Scientist: The site on this DUF6933 domain-containing protein from Vibrio parahaemolyticus mixes leucines and isoleucines with many glutamates. How does a 63-residue minibinder cover the greasy parts without burying unpaired charges?

The target is: MYQLRCTKKSQDLLGLRPQDLSDIESEHHILGNWYMHTFTQERQKCLFFMEEKTLMSFVLIGFKKSEFKHFNEAFKSGLLTLLELENAPNEILSSFENAEPNISFTKTDSRKLLGHVNDKMSLYQDFIYSDGGFEHCDLAQITAKLIECLKKSWIGHYQ

The starting binder is: QPYEYSEYKWFRGSKSFLKRVRERRKELAEMAEKKGEESEEEVEELLKEWLEEKGLIRFEDLN

Computed backbone of the complex, before any changes:
């Protein structure tokens, strides 16, 4: 079970109404709780996801409201790709591959985490632009750079 | 193109990486069939250990 804490803007993009939102659950599976936001770049709507404990993130480009029926599979695919990028052990990857991607949508609940969301979204936009736009960028490499920065920050801060 | 839609959106740029991801997902499906079910608790502990080794999570930050 995943919880997606959606900003108002991302709720609107996905067509989520108040009755589609669940209460925030206090029980947390590792990598089970994500923030979701959206941004527009090169006239395409993009979905941004950030895991609330690790601050790992990924982006899906060009998602349209009419494609909401595929949303859970798109999220699962993005998460599995993120784990592949970081060379997760086969046991972990197999568990995520075989789990049904059940998603509960909630409101956001942390200004601190929203600050991190906005900062990382800005970095994605900057890197995409710097790489020459969607035609030339490599989203997997941008994601890897952001994760590498997290590892250095966490290590330096706590050790 | 619905099943490939998310892969295209996520991985614009690198065809070699996309090929690796697709091949790995096929292998993972085969592994699940052969191994049977592992407990969720065992996977959660492996995941926690792996994230700590990567420097992405500490046990102090889980509360």
């Amino acid at each position: 079970m995943y919880q997606l804490r959606c900003t108002k803007k991302s709720q609107d993009l996905l067509g989520l109404r108040p009755q589609d939102l669940s209460d925030i659950e206090s029980e947390h599976h590792i990598l089970g709780n994500w923030y979701m936001h959206t941004f527009t770049q090169e006239r395409q709507k993009c979905l941004f996801f950030m895991e609330e404990k690790t601050l790992m993130s990924f982006v899906l480009i060009g998602f349209k409201k009419s494609e909401f029926k595929h949303f859970n599979e798109a999220f699962k695919s993005g998460l599995l790709t993120l784990l592949e990028l970081e060379n997760a052990p086969n046991e972990i990857l197999s568990s995520f591959e075989n789990a049904e991607p059940n998603i509960s949508f909630t409101k956001t609940d942390s200004r601190k985490l929203l600050g991190h969301v906005n900062d990382k979204m800005s970095l994605y936009q900057d890197f995409i632009y710097s790489d020459g736009g969607f035609e030339h960028c490599d989203l997997a490499q941008i994601t890897a750079k952001l994760i590498e920065c997290l590892k250095k920050s966490w290590i330096g801060h706590y050790q | 193109q619905p099943y490939e839609y998310s892969e295209y959106k996520w991985f614009r740029g690198s065809k070699s990486f996309l090929k690796r991801v697709r091949e790995r997902r096929k292998e993972l499906a085969e592994m699940a069939e052969k191994k049977g079910e592992e407990s969720e608790e065992e996977v959660e502990e492996l995941l926690k250990e792996w994230l700590e080794e990567k420097g992405l999570i500490r046990f102090e930050d889980l509360n």

Colleague: It lays a loop and two helices across that surface, offering both hydrophobic and charged side chains. Every structure and binding effect here comes from computation, not experiment. Each mutant is compared with the incumbent, the best design so far.

Scientist: Take the binder edits G55R/L56Q. Is predicted binding up, down or flat?

Colleague: Flat, so the start remains the incumbent. In the binder's tail, L56 packs against target T54, M56, I147, L150 and K151, and polar glutamine holds none of them steadily. Meanwhile, arginine rests on target W154, which glycine only grazed. That gain may offset the loss, but the paired edits can't be separated.

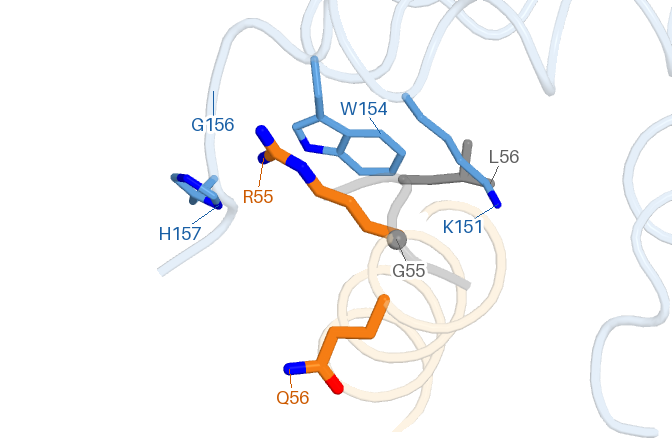
Binder edits G55R/L56Q near target K151 and W154, with the old binder overlaid on the new pose, old side chains gray, new ones orange and target residues blue. Here and below, any dashes link polar atoms that lie close in one sampled model; the text counts only contacts that most of the models share.

Scientist: Would I regret ordering M31E?

Colleague: Not really; predicted binding is unchanged. Binder M31, in the first helix, only brushes target N90, and glutamate finds no steady partner. There seems to be little to lose.

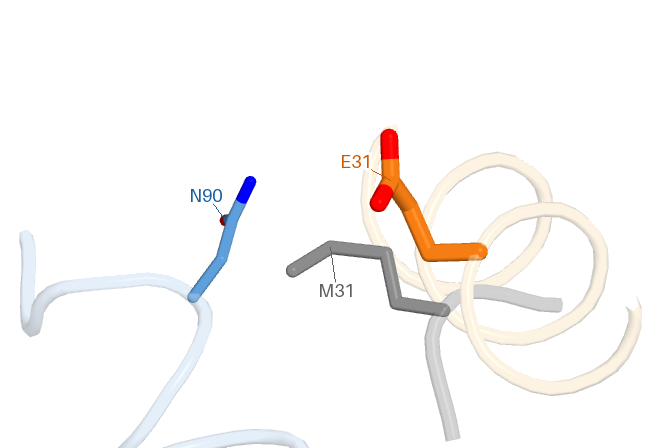
Binder edit M31E beside target N90.

Scientist: How does predicted affinity respond to S6T/R12V/A32S?

Colleague: It holds steady. Binder loop residue R12 packs against target I61 and F134, whereas the shorter valine just skims target L139. Threonine loses serine's faint touch on target S77, and binder position 32 grazes target S94 and N98 either way. The arginine's packing looks dispensable in this combination.

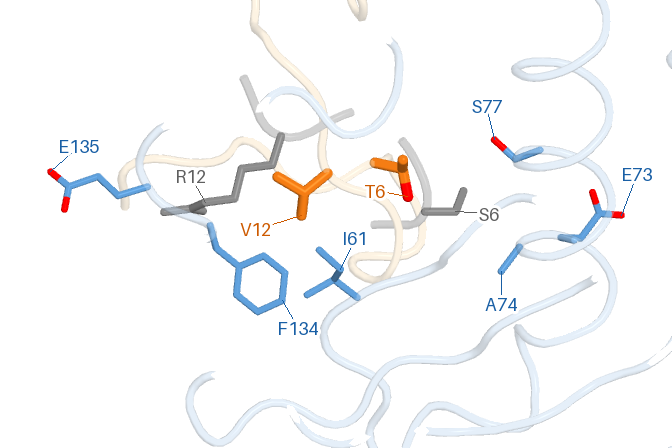
Binder edits R12V and S6T, with target I61, S77 and F134.

Scientist: Is A32G worth pursuing?

Colleague: Yes, it is predicted to bind better and becomes the incumbent. Glycine, like alanine, only grazes target S94 and N98, so the differences lie elsewhere. The backbone of binder L28 gains a hydrogen bond to target N98, and binder V21 and R25 now pack against target T81 and L80, though some contacts in the opening loop and near the tail lapse. Removing the methyl may let the first helix settle closer, which the serine could not be expected to do.

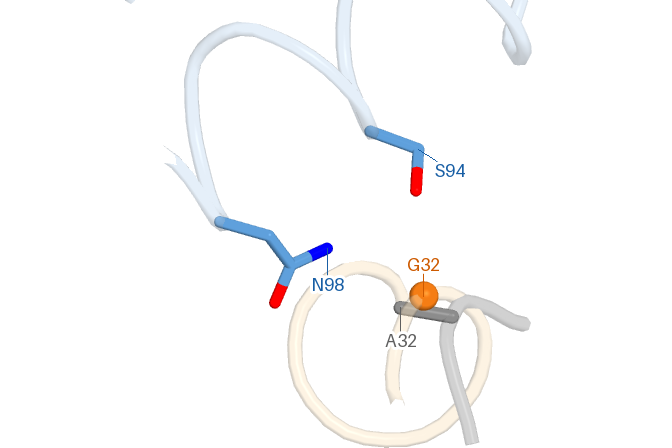
Binder edit A32G beside target S94 and N98.

Scientist: Suppose someone swaps in Y5E. Is that an upgrade?

Colleague: More of a wash, by prediction. Binder Y5 leans on target E67 in the starting design but has no steady contact in the incumbent. Glutamate has none either, which probably explains the indifference.

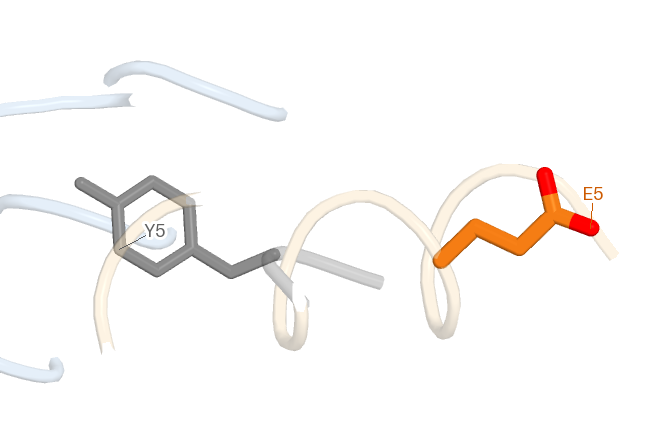
Binder edit Y5E, with the old binder overlaid on the new pose and no target residue near enough to draw.

Scientist: And binding after R12L: up, down or flat?

Colleague: Flat in the prediction. The incumbent's arginine packs against target F134, and leucine adds target I61 and L139. A greasy side chain suits those neighbors, yet the extra contact brings no clear gain. As with valine, this loop position seems tolerant.

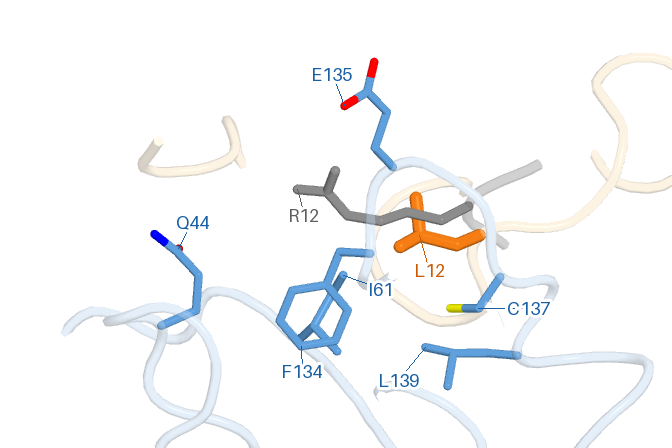
Binder edit R12L among target I61, F134 and L139.

Scientist: Is V21M/E37V/E49K an order I'd regret?

Colleague: No, predicted binding improves, and all three edits carry forward. Binder M21 covers target T81 and E84, as valine did. In the loop between the helices, E37 has no steady partner, while valine packs against target S95 and N98. Binder position 49 makes no steady contact with either side chain. Removing acids and adding a lysine could also suit this glutamate-rich site, but no single edit can take the credit.

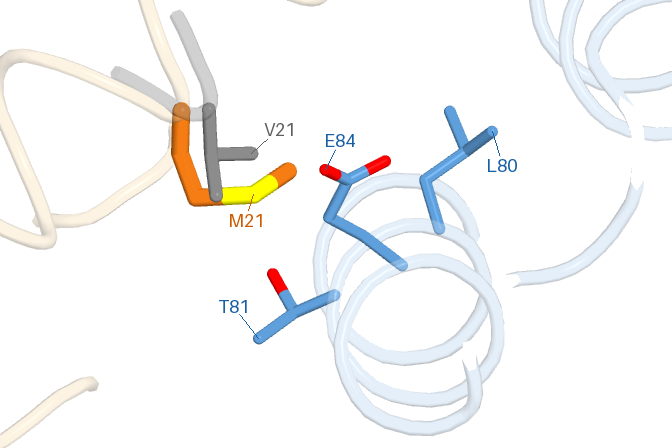
Binder edit V21M beside target L80, T81 and E84.

Scientist: What does F11L do to predicted affinity?

Colleague: It stays level. Leucine packs against target L60, S77 and G78, just as the binder's phenylalanine does. This loop position apparently doesn't require an aromatic ring.

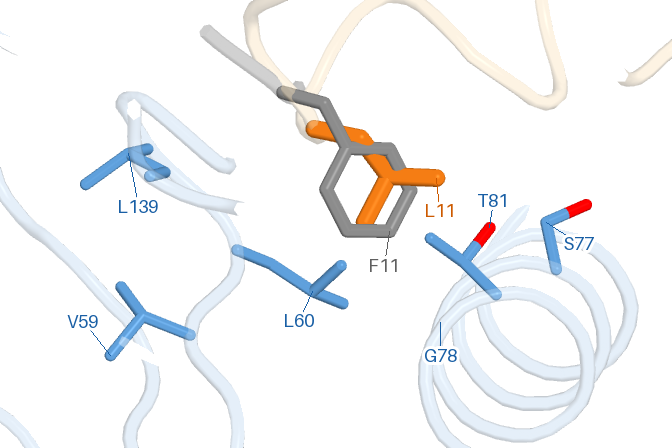
Binder edit F11L against target L60, S77 and G78.

Scientist: Does F11Y/I57S deserve a follow-up?

Colleague: Not for binding, which is predicted to stay about the same. Tyrosine leaves target L60, S77 and G78 for T81 and A140, where the starting design's phenylalanine sits. In the binder's tail, position 57 trades a slight touch on target T54 for one on W154. The ring seems to have alternative resting places.

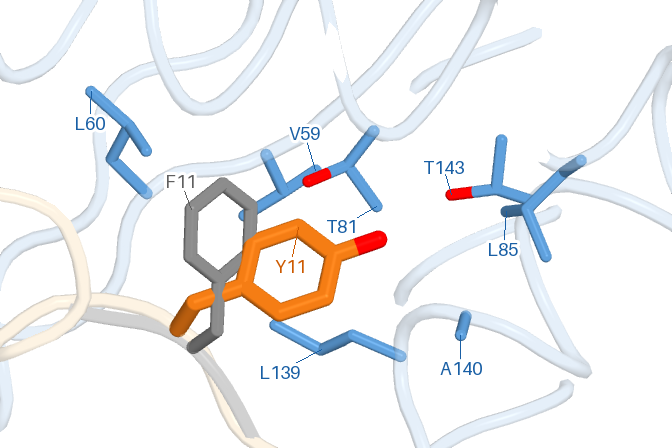
Binder edit F11Y near target L60, T81 and A140.

Scientist: Would swapping in R25Q be an upgrade?

Colleague: No, a large predicted downgrade. From the first helix, binder R25 forms a salt bridge with target E97, hydrogen-bonds to target S77 and packs against target L80, despite the like charge of target K76 nearby. Glutamine, shorter and neutral, keeps no steady contact. Binder W10 also loses its backbone hydrogen bond to target I61, so the arginine's reach and charge may help seat the loop too.

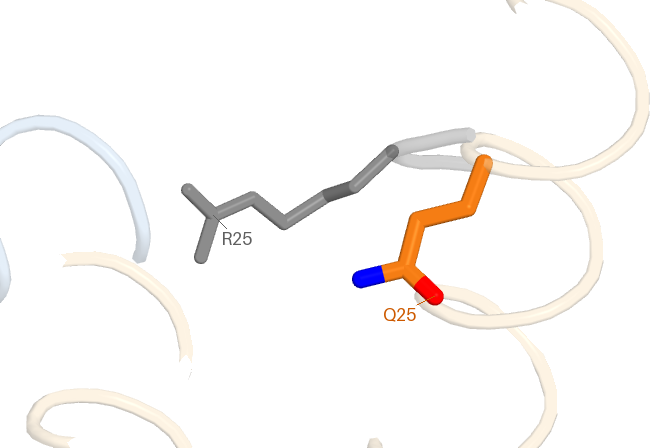
Binder edit R25Q, with the old binder overlaid on the new pose and no target residue near enough to draw.

Scientist: Which way does binding go with W10F/W50K/L56V?

Colleague: Sharply down, as modelled. In the second helix, binder W50 spreads over target L83, E86, N87, A88, P89 and I92, while lysine reaches only P89. Valine at binder position 56 keeps target T54 and K151 but loses M56, I147 and L150. Phenylalanine retains much of binder W10's packing, but not its contact with target H70 or its hydrogen bond to target E67. I suspect the loss of W50's broad face, since an earlier mutant tolerates losing L56's contacts, but nothing isolates it.

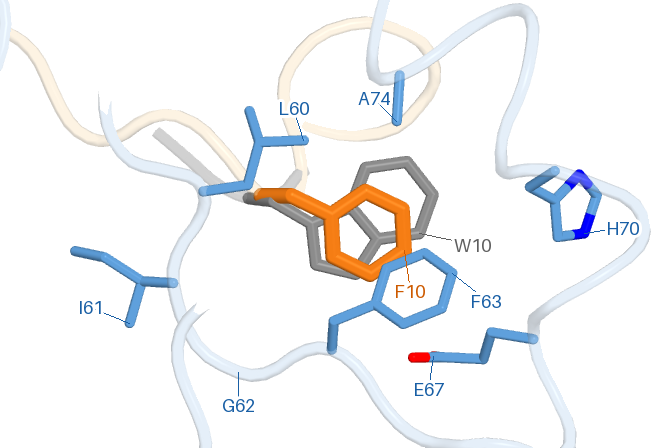
Binder edit W10F among target L60, F63, E67 and H70.

Scientist: Would I be sorry to order R24P?

Colleague: Probably; predicted binding gets far worse. Binder R24 makes a salt bridge with target E84 and a hydrogen bond to target N90, whereas proline scarcely reaches E84. Proline also lacks the backbone NH that a helix relies on, and binder W10 loses its hold on target F63 and E67. Both the missing charge and a distorted first helix could contribute.

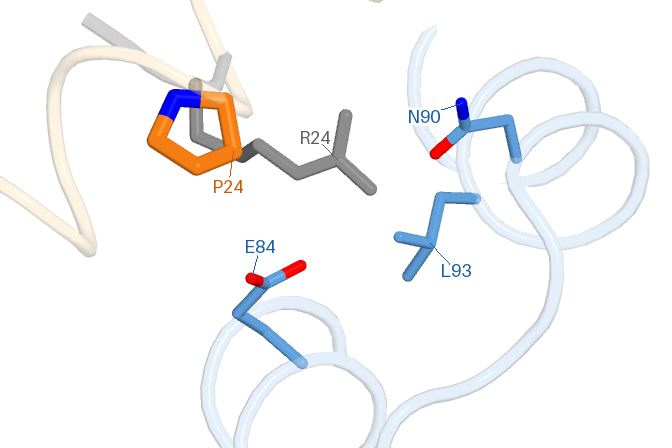
Binder edit R24P near target E84, N90 and L93.

Scientist: Describe predicted affinity after G13F/L28K.

Colleague: It falls. Binder L28 packs against target L93, S94 and E97, and its backbone hydrogen-bonds to target S94 and N98. Lysine exchanges that snug fit for contact with target N90 and a salt bridge to E97. In the binder's loop, phenylalanine reaches target T81 and A140, where glycine only brushed D138. Binder R24 also loses its salt bridge with target E84. The new contacts apparently don't repay the old, though either edit could be responsible.

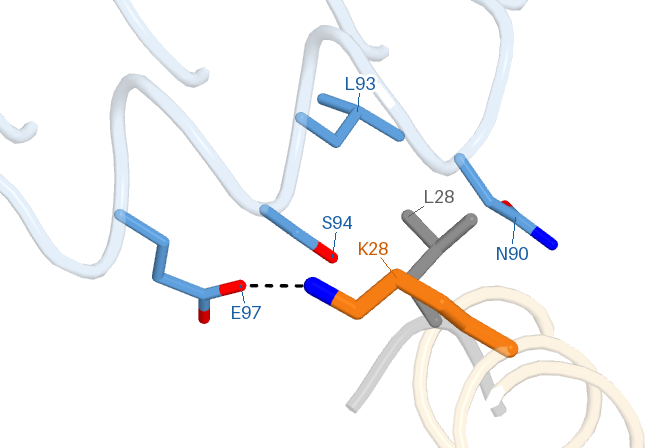
Binder edit L28K near target N90, L93, S94 and E97, with the old binder overlaid on the new pose.

Scientist: Is there a case for pursuing A29R/E38L?

Colleague: Yes, predicted binding is better, and this mutant takes over as the incumbent. Binder A29 hardly reaches target E97, but arginine forms a salt bridge with it while L28 stays in place. In the connecting loop, leucine keeps E38's packing against target E91 without setting acid against acid, and its backbone gains a hydrogen bond to target S95. Both edits make chemical sense, and their shares are unknown.

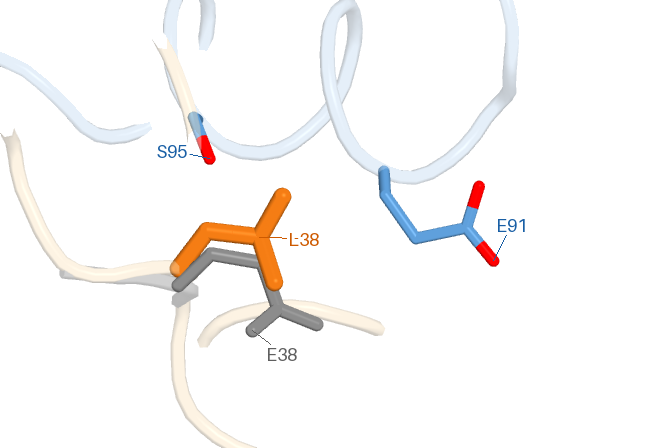
Binder edit E38L beside target E91 and S95.

Scientist: Suppose we put in W10Y/R12K. Any upgrade?

Colleague: No, the prediction is a wash. Tyrosine preserves most of binder W10's packing, its backbone hydrogen bond to target I61 and its hydrogen bond to target E67, though it loses target H70. Lysine packs against target I61 and L139 as arginine does, minus a backbone hydrogen bond to L139. Both seem adequate stand-ins.

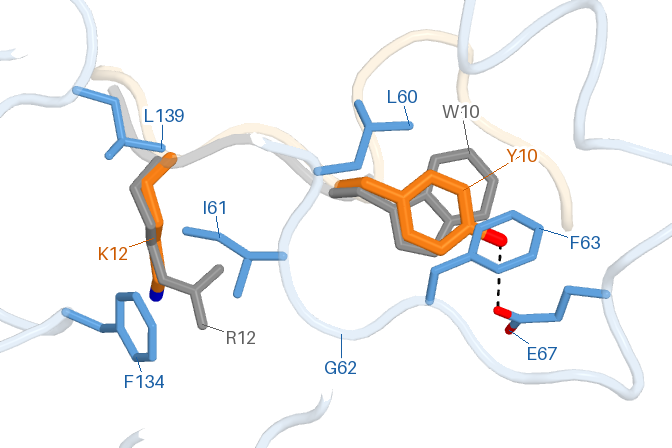
Binder edits W10Y/R12K, with target I61, F63, E67 and L139.

Scientist: And W10Y alone: up, down or flat?

Colleague: Predicted flat, so tryptophan stays. Tyrosine again gives up target H70 and picks up G62, while holding target L60, I61, F63, E67 and A74. An aromatic ring that can donate a hydrogen bond appears sufficient here.

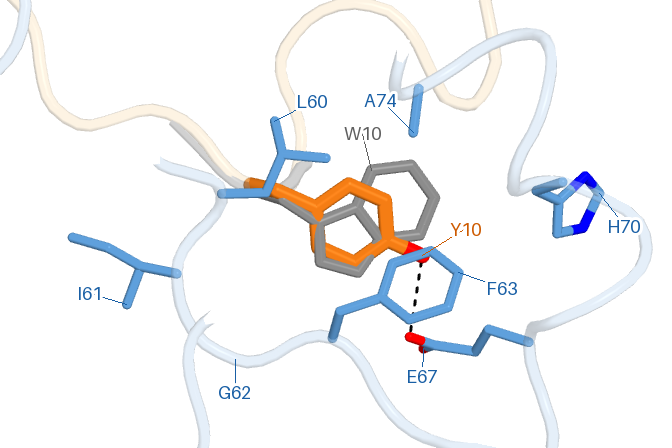
Binder edit W10Y among target L60, I61, F63, E67 and H70.

Scientist: Which design comes out best overall?

Colleague: The one carrying V21M/A29R/A32G/E37V/E38L/E49K. It is predicted to bind far better than the start, and its interface is modelled with confidence.

Its sequence is: QPYEYSEYKWFRGSKSFLKRMRERRKELREMGEKKGVLSEEEVEELLKKWLEEKGLIRFEDLN

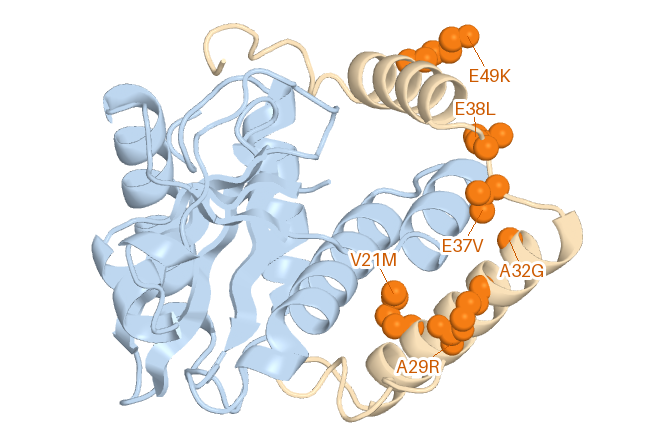
The final complex, with the target pale blue, the binder pale orange and side chains that differ from the start as orange spheres.

Scientist: So what does this target want from a binder?

Colleague: The predictions favor arginines on the first helix, with binder R24 facing target E84, and R25 and R29 facing target E97. They favor leucine at binder position 28 against target L93, glycine at 32, and nonpolar residues in place of acids at 37 and 38, although of these only the glycine is tested alone.

Hydrophobic coverage comes from binder L47 against target I30, L31, I92 and F96, a contact no edit probes, and from W50 around target L83 and P89. Binder position 10 suits tryptophan or tyrosine, pairing with target I61 and E67, while 11 and 12 accept several side chains.

The predictions argue against neutral glutamine at binder position 25, proline at 24, and stripping bulk from 10, 50 and 56 together. They also caution against adding a contact at the expense of established packing and salt bridges.